# Side-chain replacements in a minibinder against a carboxymuconolactone decarboxylase-like protein

The target was a carboxymuconolactone decarboxylase-like domain-containing protein from Agaricomycetidae.

Target sequence: MADFATPEFLDELKSLYPAPSNYVDGDWFLAAGIAFSSSNCPDGVPHVLRYALEDLDKLPGTSDEDRRLLVRKMRDGIFKSGMISGYPKAINALATLYEATPEVLRDTEPLRDPSRSKEEIAAAGQAYFDSTYGDTATTVQPMLRSIYPDLEHFTTKLGYGYVYAFLEVTSAKETSFAMISALIANDTPRQVEWHLTGAIRNGATVEEVRAVREIALRIAVKAGISLKHEVPNI

Starting binder sequence: HNLDTLEQSQDAIDDLADEADELISADGPPDMVKLHDLKSEAWAVLMAARINPEDDDDLRDEIEEAVDELEEVVEAALEALRQ

Backbone model:
Amino acid sequence: MADFATPEFLDELKSLYPAPSNYVDGDWFLAAGIAFSSSNCPDGVPHVLRYALEDLDKLPGTSDEDRRLLVRKMRDGIFKSGMISGYPKAINALATLYEATPEVLRDTEPLRDPSRSKEEIAAAGQAYFDSTYGDTATTVQPMLRSIYPDLEHFTTKLGYGYVYAFLEVTSAKETSFAMISALIANDTPRQVEWHLTGAIRNGATVEEVRAVREIALRIAVKAGISLKHEVPNI
Amino acid sequence: HNLDTLEQSQDAIDDLADEADELISADGPPDMVKLHDLKSEAWAVLMAARINPEDDDDLRDEIEEAVDELEEVVEAALEALRQ
Repeated sequence: MADFATPEFLDELKSLYPAPSNYVDGDWFLAAGIAFSSSNCPDGVPHVLRYALEDLDKLPGTSDEDRRLLVRKMRDGIFKSGMISGYPKAINALATLYEATPEVLRDTEPLRDPSRSKEEIAAAGQAYFDSTYGDTATTVQPMLRSIYPDLEHFTTKLGYGYVYAFLEVTSAKETSFAMISALIANDTPRQVEWHLTGAIRNGATVEEVRAVREIALRIAVKAGISLKHEVPNI
Repeated sequence: HNLDTLEQSQDAIDDLADEADELISADGPPDMVKLHDLKSEAWAVLMAARINPEDDDDLRDEIEEAVDELEEVVEAALEALRQ
């Protein structure tokens, strides 16, 4: 149940984000939509969508292309979050998003190019992993391999490559926001801390990262997530 | 860092501690991202030491203590920046 997803609550979340909303690159609605999905409150996602589309329409010259991009960002962000929160939650949120999406704004074709080779996907994955972890990548990646070589290969080449390194719709920064939002709902503080700094490396400001953290935390708590660990801050 | 042996892990944590001291002792506020990176790398060193099959529990304990000390120092610096 997402009864708490009122206009007043969404106003509060939007106000946390440090810049006027333009819905082009990094904004409050991605963190909110993903946090609703990852907190197992998929009914909150339509509320975020309707609010965000209405807010976008207040900007002069808004086109169907602009509206479609906003929907694409929510959809792809929720898809990316499934790597962390699990695809059952993402499926339920994507279904409510689809139902709430005006028909003219729905996509009928895949956004990712299906002709990409495994080598291209793996190279993109390594590049985004390196961008996210920065200098720490050369310590973290071998440690992951020692834990379980299949985990390291899957994570850096396939997960990062196919899922996260698709940056045409959700940017590198927005992808980091998706990961932070899902990780907070997942109650995994070590990975939250890693991705707070990863978002900075991917172009976020400290103020944006703090806002995303706070938005996701407020939704998770309202959704009834019983956090056993303190959520790190940047 | 190469973390194949406990001695290499000890060298790595010593290097990270020196880096933390340099960063915190410099003029002006330390780079927050680098402070967080030191914590991330220290944890990776600790995990490598914990799973290392070498039979030297005394050295493993020394590494764990060094990691704890480093994390404490770095977290204090991060708290100071937030204020």

All structures and binding outcomes described here were computed, not measured.

## 1. p.Trp43Tyr and p.Glu62Ala

Trp43, on the binder's second helix, lay against target Met143, Arg190 and Trp194, while Glu62, on the third helix, had no lasting target contact. After both replacements, the predicted interface was about as stable as before, and the parent sequence was kept.

Tyr43 reached the same target residues, suggesting that a smaller aromatic ring could cover this patch.

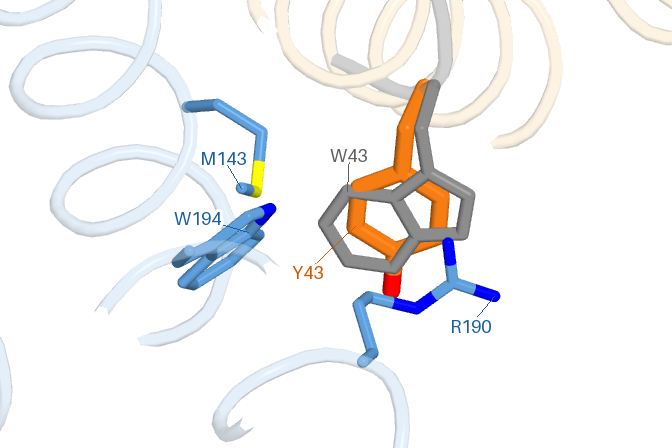
The p.Trp43Tyr replacement, with the old side chain in gray, the new one in orange, and target Met143, Arg190 and Trp194 in blue. These views use one predicted model apiece and draw its polar contacts as dashes; the text follows the consensus of the predictions, so the two can differ.

## 2. p.Met32Gly and p.Ala44Gly

On the binder's second helix, Met32 touched target Val206 and Ile234, and Ala44 touched target Thr139 and Met143. Carrying both glycines, the modelled complex appeared less stable than that of the parent sequence, and the mutant was dropped.

It could not be placed reliably on the target. Glycine removes nonpolar surface and tends to loosen helices, so either replacement may have contributed.

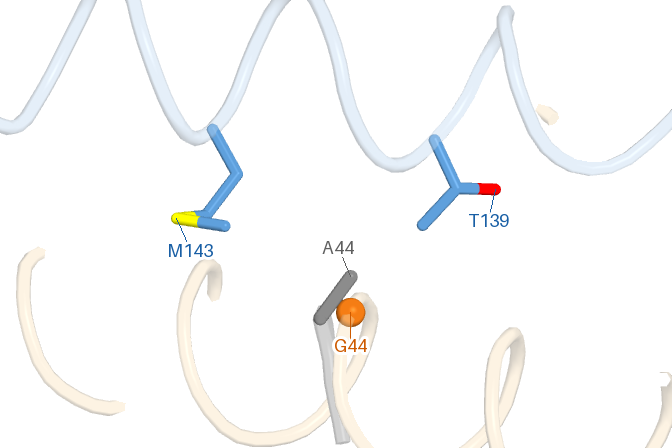
The p.Ala44Gly replacement beside target Thr139 and Met143.

## 3. p.Val33Tyr and p.His36Ser

Binder Val33 rested on target Ile200. One turn along, His36 hydrogen-bonded to target Glu193 and also touched Thr197 and Ile234. Following these replacements, the binder was predicted to bind far more weakly, and neither was kept.

No dependable binding arrangement emerged. Tyrosine may have crowded the valine's site, or serine may have been too short to reach the histidine's partners.

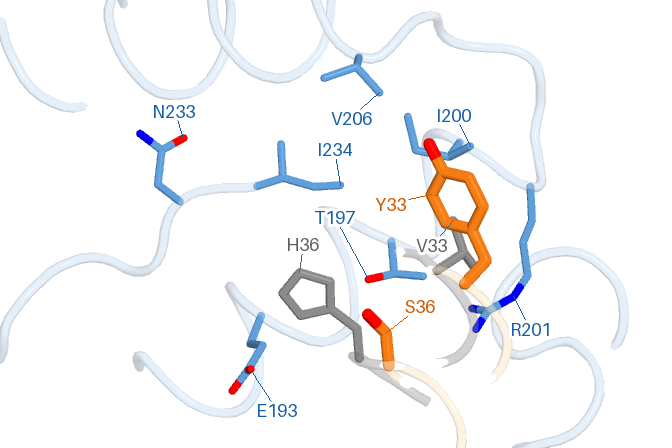
The p.Val33Tyr and p.His36Ser replacements among target residues including Glu193, Thr197, Ile200 and Ile234.

## 4. p.Asp37Glu and p.Lys39Arg

On the binder's second helix, Asp37 touched target Thr136 and formed a salt bridge with Arg201, while Lys39 paired with target Glu193. The double replacement compromised predicted affinity, so the parent sequence stood.

The mutant's position on the target was uncertain. Because both charges were preserved, side-chain length or shape probably mattered at one or both sites.

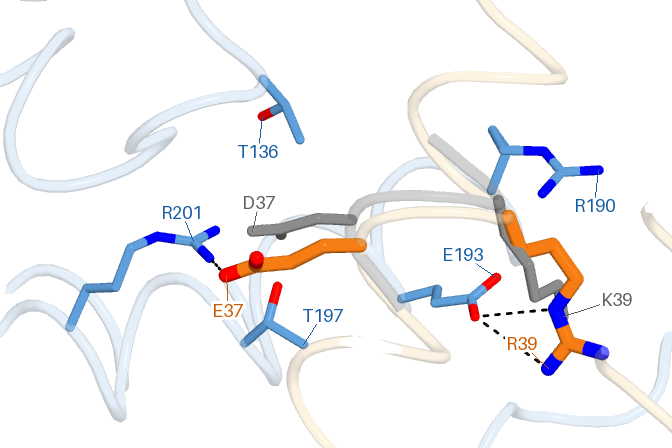
The p.Asp37Glu and p.Lys39Arg replacements near target Thr136, Glu193 and Arg201.

## 5. p.Met32Ile and p.Ala76Glu

This mutant altered binder Met32, which touched target Val206 and Ile234, and binder Ala76, on the third helix and without steady target contact. Predicted binding was enhanced, and the mutant became the parent sequence.

Ile32 touched only target Ile234, and Glu76 found no regular partner. Binder Arg82 settled against target Asn233, while binder Ala44 and Ile51 lost contact with target Met143 and Ser146, respectively. These shifts did not clearly explain the gain or show which replacement supplied it.

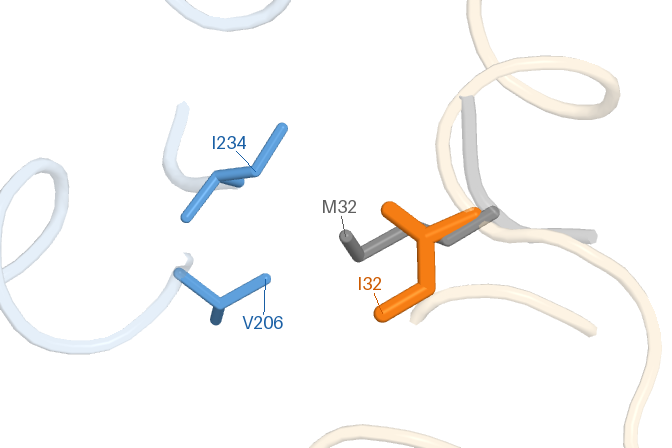
The p.Met32Ile replacement beside target Val206 and Ile234.

## 6. p.Ser40Thr

Ser40, midway along the binder's second helix, only grazed target Thr136 and Trp194. The sequence containing p.Ser40Thr was predicted to bind far more tightly and became the new parent sequence.

Thr40 nestled against both residues and hydrogen-bonded to Trp194. Neighboring binder Glu41 also gained packing and a hydrogen bond with target Thr139. Threonine keeps serine's hydroxyl and adds a methyl group, which plausibly filled a gap and held the hydroxyl in a useful orientation.

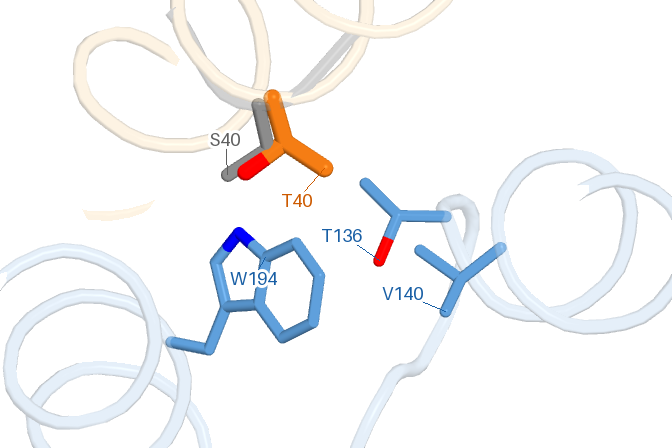
The p.Ser40Thr replacement with target Thr136, Val140 and Trp194.

## 7. p.Val33Gly

Binder Val33 made a nonpolar contact with target Ile200. After p.Val33Gly, the predicted interface was far less stable, so valine stayed.

Gly33 lost that contact and merely brushed target Thr197. The likely cost was the missing hydrophobic packing, perhaps compounded by a more flexible helix.

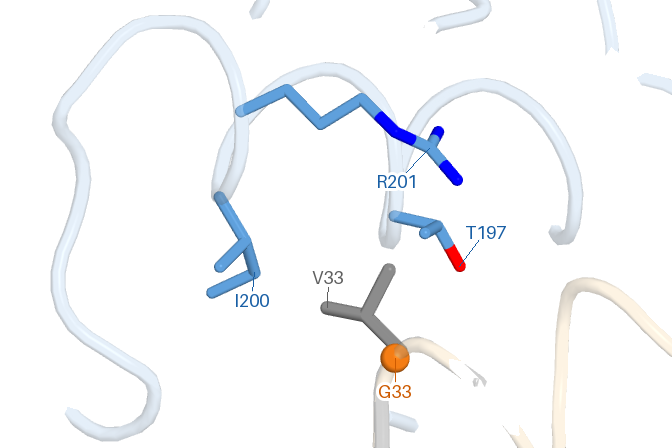
The p.Val33Gly replacement near target Thr197, Ile200 and Arg201.

## 8. p.Asp37Tyr and p.Lys39Leu

Binder Asp37 and Lys39 formed salt bridges with target Arg201 and Glu193, respectively. Carrying tyrosine and leucine instead, the modelled complex appeared far less stable, and the parent sequence was retained.

The new contacts could not be assigned with confidence. Neither side chain carries a charge, so loss of the salt bridges was a likely cause, possibly along with a poor fit for the bulky tyrosine.

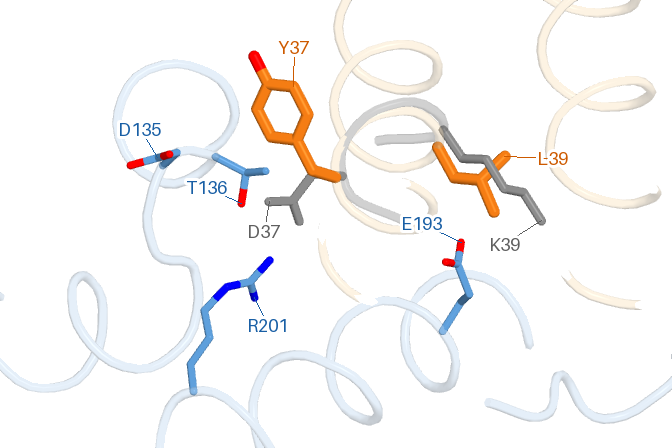
The p.Asp37Tyr and p.Lys39Leu replacements with target Asp135, Thr136, Glu193 and Arg201.

## 9. p.Ile32Pro and p.Glu41Leu

In this comparison, binder Ile32 touched target Val206 as well as Ile234, and binder Glu41 hydrogen-bonded to target Thr139. Following both replacements, the binder was expected to bind more weakly and was set aside.

Pro32 held no lasting contact. Leu41 lay against target Thr136 and Thr139 but lacked the hydrogen bond. Either loss could have mattered, as could proline's tendency to disturb a helix.

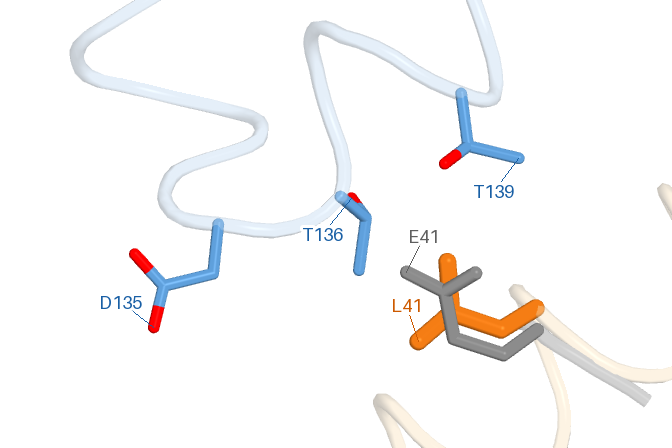
The p.Glu41Leu replacement beside target Asp135, Thr136 and Thr139.

## 10. p.Arg82Gln

Arg82, at the end of the binder's third helix, hydrogen-bonded to the backbone of target Asn233 and Ile234, although it sat near the like charge of target Arg210. The replacement compromised predicted affinity and was not kept.

Gln82 retained only the hydrogen bond to Asn233. Arginine's reach and ability to donate several hydrogen bonds apparently outweighed any repulsion from Arg210.

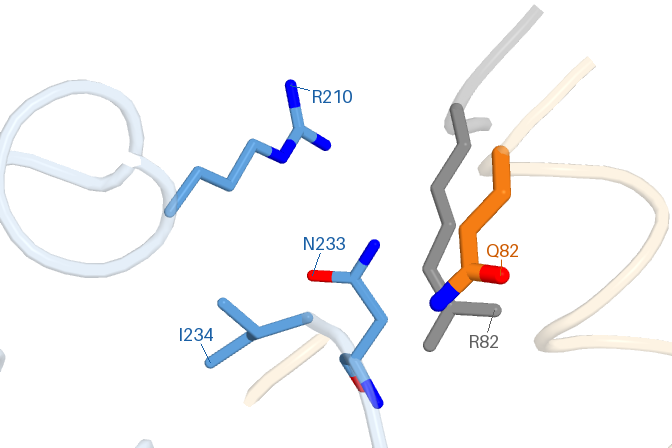
The p.Arg82Gln replacement with target Arg210, Asn233 and Ile234.

## 11. p.His1Met and p.Met47Val

Here the changes fell on His1, at the binder's N-terminus and without regular target contact, and on second-helix Met47, which touched target Met143. Computed binding was enhanced, and both replacements entered the parent sequence.

Met1 grazed target Thr139, and Val47 still touched Met143. Binder Glu41 gained contact with target Thr136, and binder Ala44 regained target Met143. The smaller valine may have let the helix settle closer, but its effect was not separated from that of Met1.

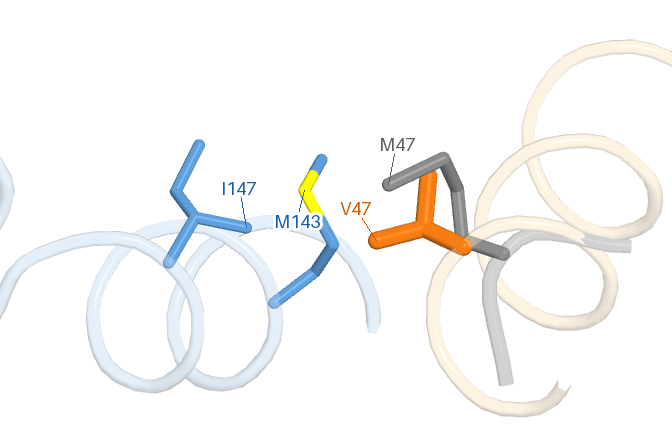
The p.Met47Val replacement beside target Met143 and Ile147.

## 12. p.Glu41Arg and p.Arg82Leu

Binder Glu41 touched target Thr136 and hydrogen-bonded to Thr139, while binder Arg82 bonded to the backbone of target Asn233 and Ile234. The sequence containing both replacements was predicted to bind far more loosely and was discarded.

Arg41 still touched both threonines, and Leu82 leaned on Ile234, but neither made the earlier hydrogen bonds. Added packing by binder Val33 and Ala44 seemingly could not make up for those polar interactions.

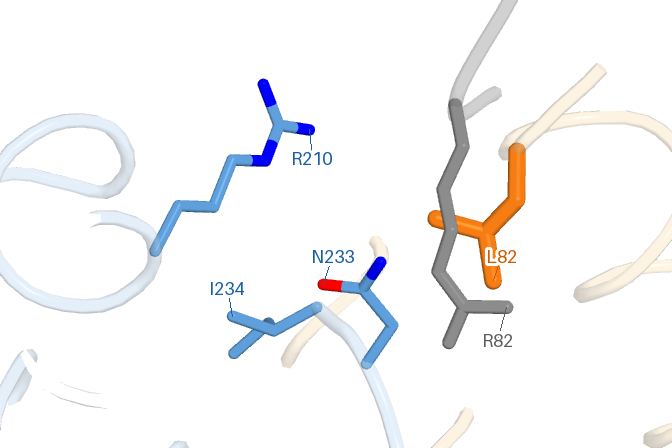
The p.Arg82Leu replacement near target Arg210, Asn233 and Ile234.

## 13. p.His36Ile and p.Lys39Phe

Binder His36 and Lys39 both engaged target Glu193, through a hydrogen bond and a salt bridge, respectively. After the two replacements, the modelled interface was far less stable, and the parent sequence stood.

Ile36 and Phe39 touched the same residues as their predecessors, but both polar links vanished. Binder Arg82 also lost its hydrogen bond to target Ile234. Covering a carboxylate with nonpolar groups was probably costly, since they displace water without replacing its hydrogen bonds.

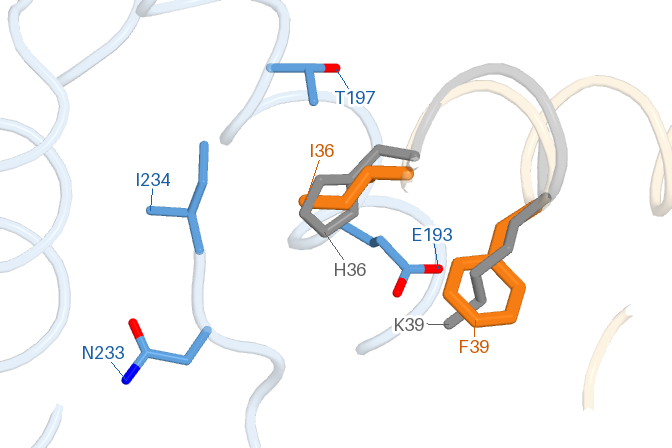
The p.His36Ile and p.Lys39Phe replacements with target Glu193, Thr197, Asn233 and Ile234.

## 14. p.Glu41Gly and p.Trp43Ser

Binder Glu41 contacted target Thr136 and Thr139, and binder Trp43 covered target Met143, Arg190 and Trp194. Carrying both replacements, the computed complex appeared far less stable than that of the parent sequence, which was kept.

No trustworthy binding geometry was obtained. The small residues probably left both patches poorly covered, and glycine may also have weakened the helix.

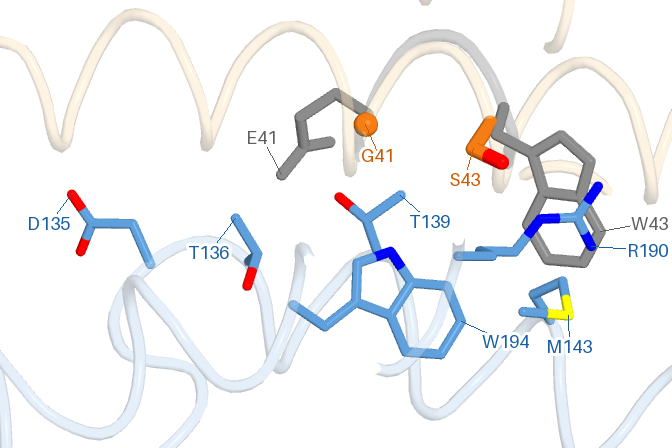
The p.Glu41Gly and p.Trp43Ser replacements near target Thr136, Thr139, Met143, Arg190 and Trp194.

## 15. p.Gln10Arg and p.Trp43Tyr

Gln10, on the binder's first helix, had no consistent target partner, whereas binder Trp43 lay against target Met143, Arg190 and Trp194. Following these replacements, the binder was predicted to bind about as strongly as before, and the parent sequence was unchanged.

Arg10 made no steady contact, and Tyr43 preserved the tryptophan's partners. As in the first mutant, either aromatic ring seemed adequate.

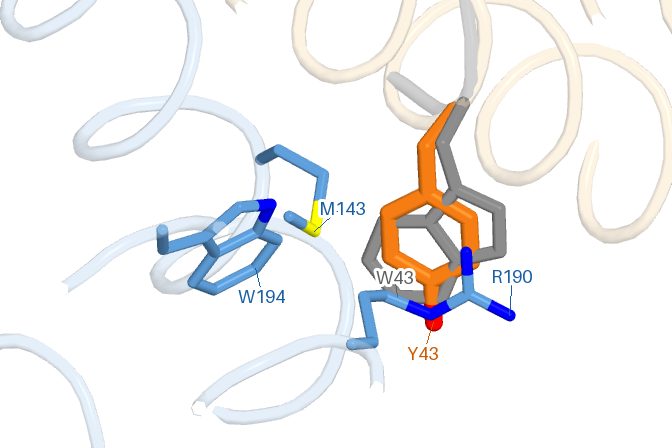
The p.Trp43Tyr replacement against target Met143, Arg190 and Trp194.

## 16. p.His36Glu and p.Ile51Gln

Binder His36 hydrogen-bonded to target Glu193 and touched Thr197 and Ile234. Farther along the same helix, Ile51 touched target Ser146. The double replacement severely compromised predicted affinity and was rejected.

Glu36 kept its packing only against Thr197 and brought a negative charge close to Glu193, as did binder Asp21. Gln51 touched target Ser146 and Ile147. Repulsion in place of a hydrogen bond was a plausible cause, although Gln51 may have contributed.

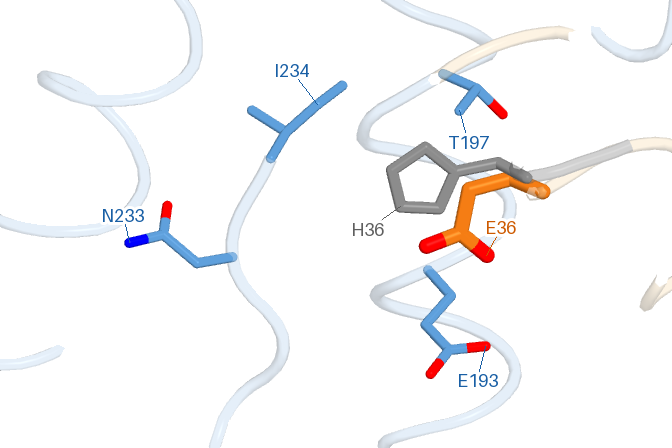
The p.His36Glu replacement with target Glu193, Thr197, Asn233 and Ile234.

## 17. p.Trp43Glu

Here binder Trp43, which spanned target Met143, Arg190 and Trp194, was replaced alone. Predicted binding was diminished, so tryptophan stayed.

Glu43 formed a salt bridge with Arg190 but lost Met143 and Trp194. Binder Val47 gained contact with target Ile147, while binder Thr40 lost its hydrogen bond to target Trp194. The new charge pair was apparently worth less than broad aromatic packing.

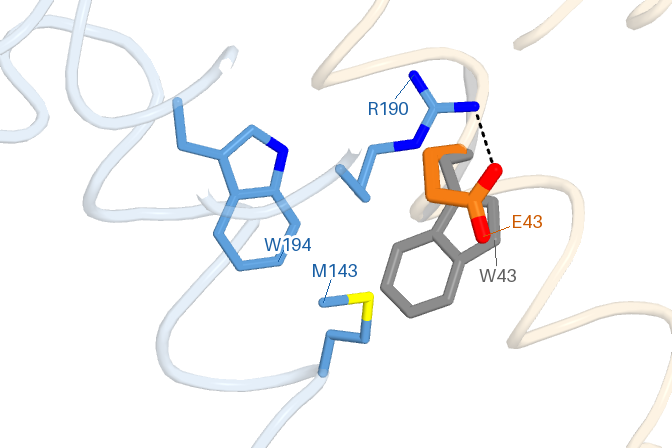
The p.Trp43Glu replacement beside target Met143, Arg190 and Trp194.

## 18. p.Ile32Met

Binder Ile32 touched target Ile234, and this replacement restored the starting residue. The sequence containing p.Ile32Met was predicted to bind with roughly unchanged tightness, and isoleucine was retained.

Met32 reached target Val206 as well as Ile234, without evident benefit. Either hydrophobic residue seemed to serve, which hinted that Glu76 contributed to the fifth mutant's gain, although the surrounding sequence had since changed.

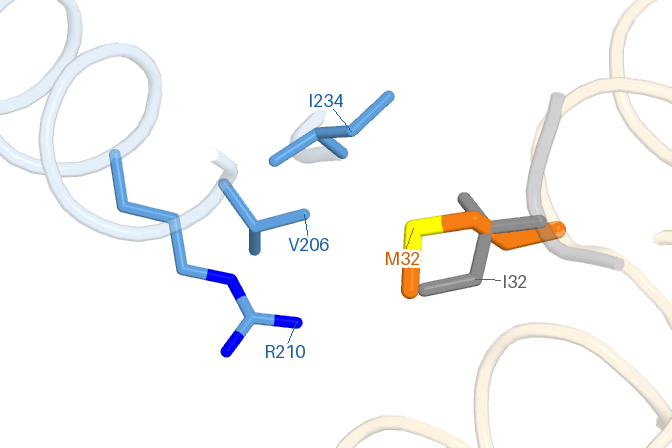
The p.Ile32Met replacement near target Val206, Arg210 and Ile234.

## The resulting binder and what the predictions favored

The best design was the eleventh mutant, carrying p.His1Met, p.Met32Ile, p.Ser40Thr, p.Met47Val and p.Ala76Glu. It was predicted to bind far better than the starting binder, and its interface was modelled with confidence.

Final binder sequence: MNLDTLEQSQDAIDDLADEADELISADGPPDIVKLHDLKTEAWAVLVAARINPEDDDDLRDEIEEAVDELEEVVEEALEALRQ

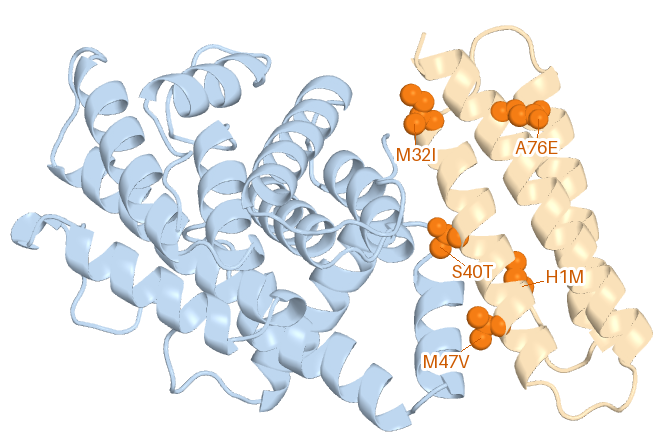
The whole final complex, with the target in pale blue, the binder in pale orange and the side chains that differ from the start as orange spheres.

The binder's second helix carried most of the interface. The clearest predicted gain came from threonine at position 40, fitted against target Thr136 and Trp194. The predictions also favored valine at 33 against target Ile200, tryptophan or tyrosine at 43 over target Met143, Arg190 and Trp194, and isoleucine or methionine at 32 beside target Ile234. Compact Ala44 and Val47 suited target Met143, though neither position was varied alone.

The favored polar contacts joined binder His36 and Lys39 to target Glu193, binder Asp37 to target Arg201, and binder Glu41 to target Thr139, with the evidence coming from paired replacements. From the binder's third helix, Arg82 held the target's terminal backbone and outperformed glutamine.

The predictions disfavored mutants that put glycine or proline in the contact helix, placed acidic or nonpolar side chains against target Glu193, or removed the aromatic ring at binder position 43. Even lengthening the two salt-bridging side chains together, with their charges intact, lowered predicted binding, so this target appeared to want matching shape as well as matching charge.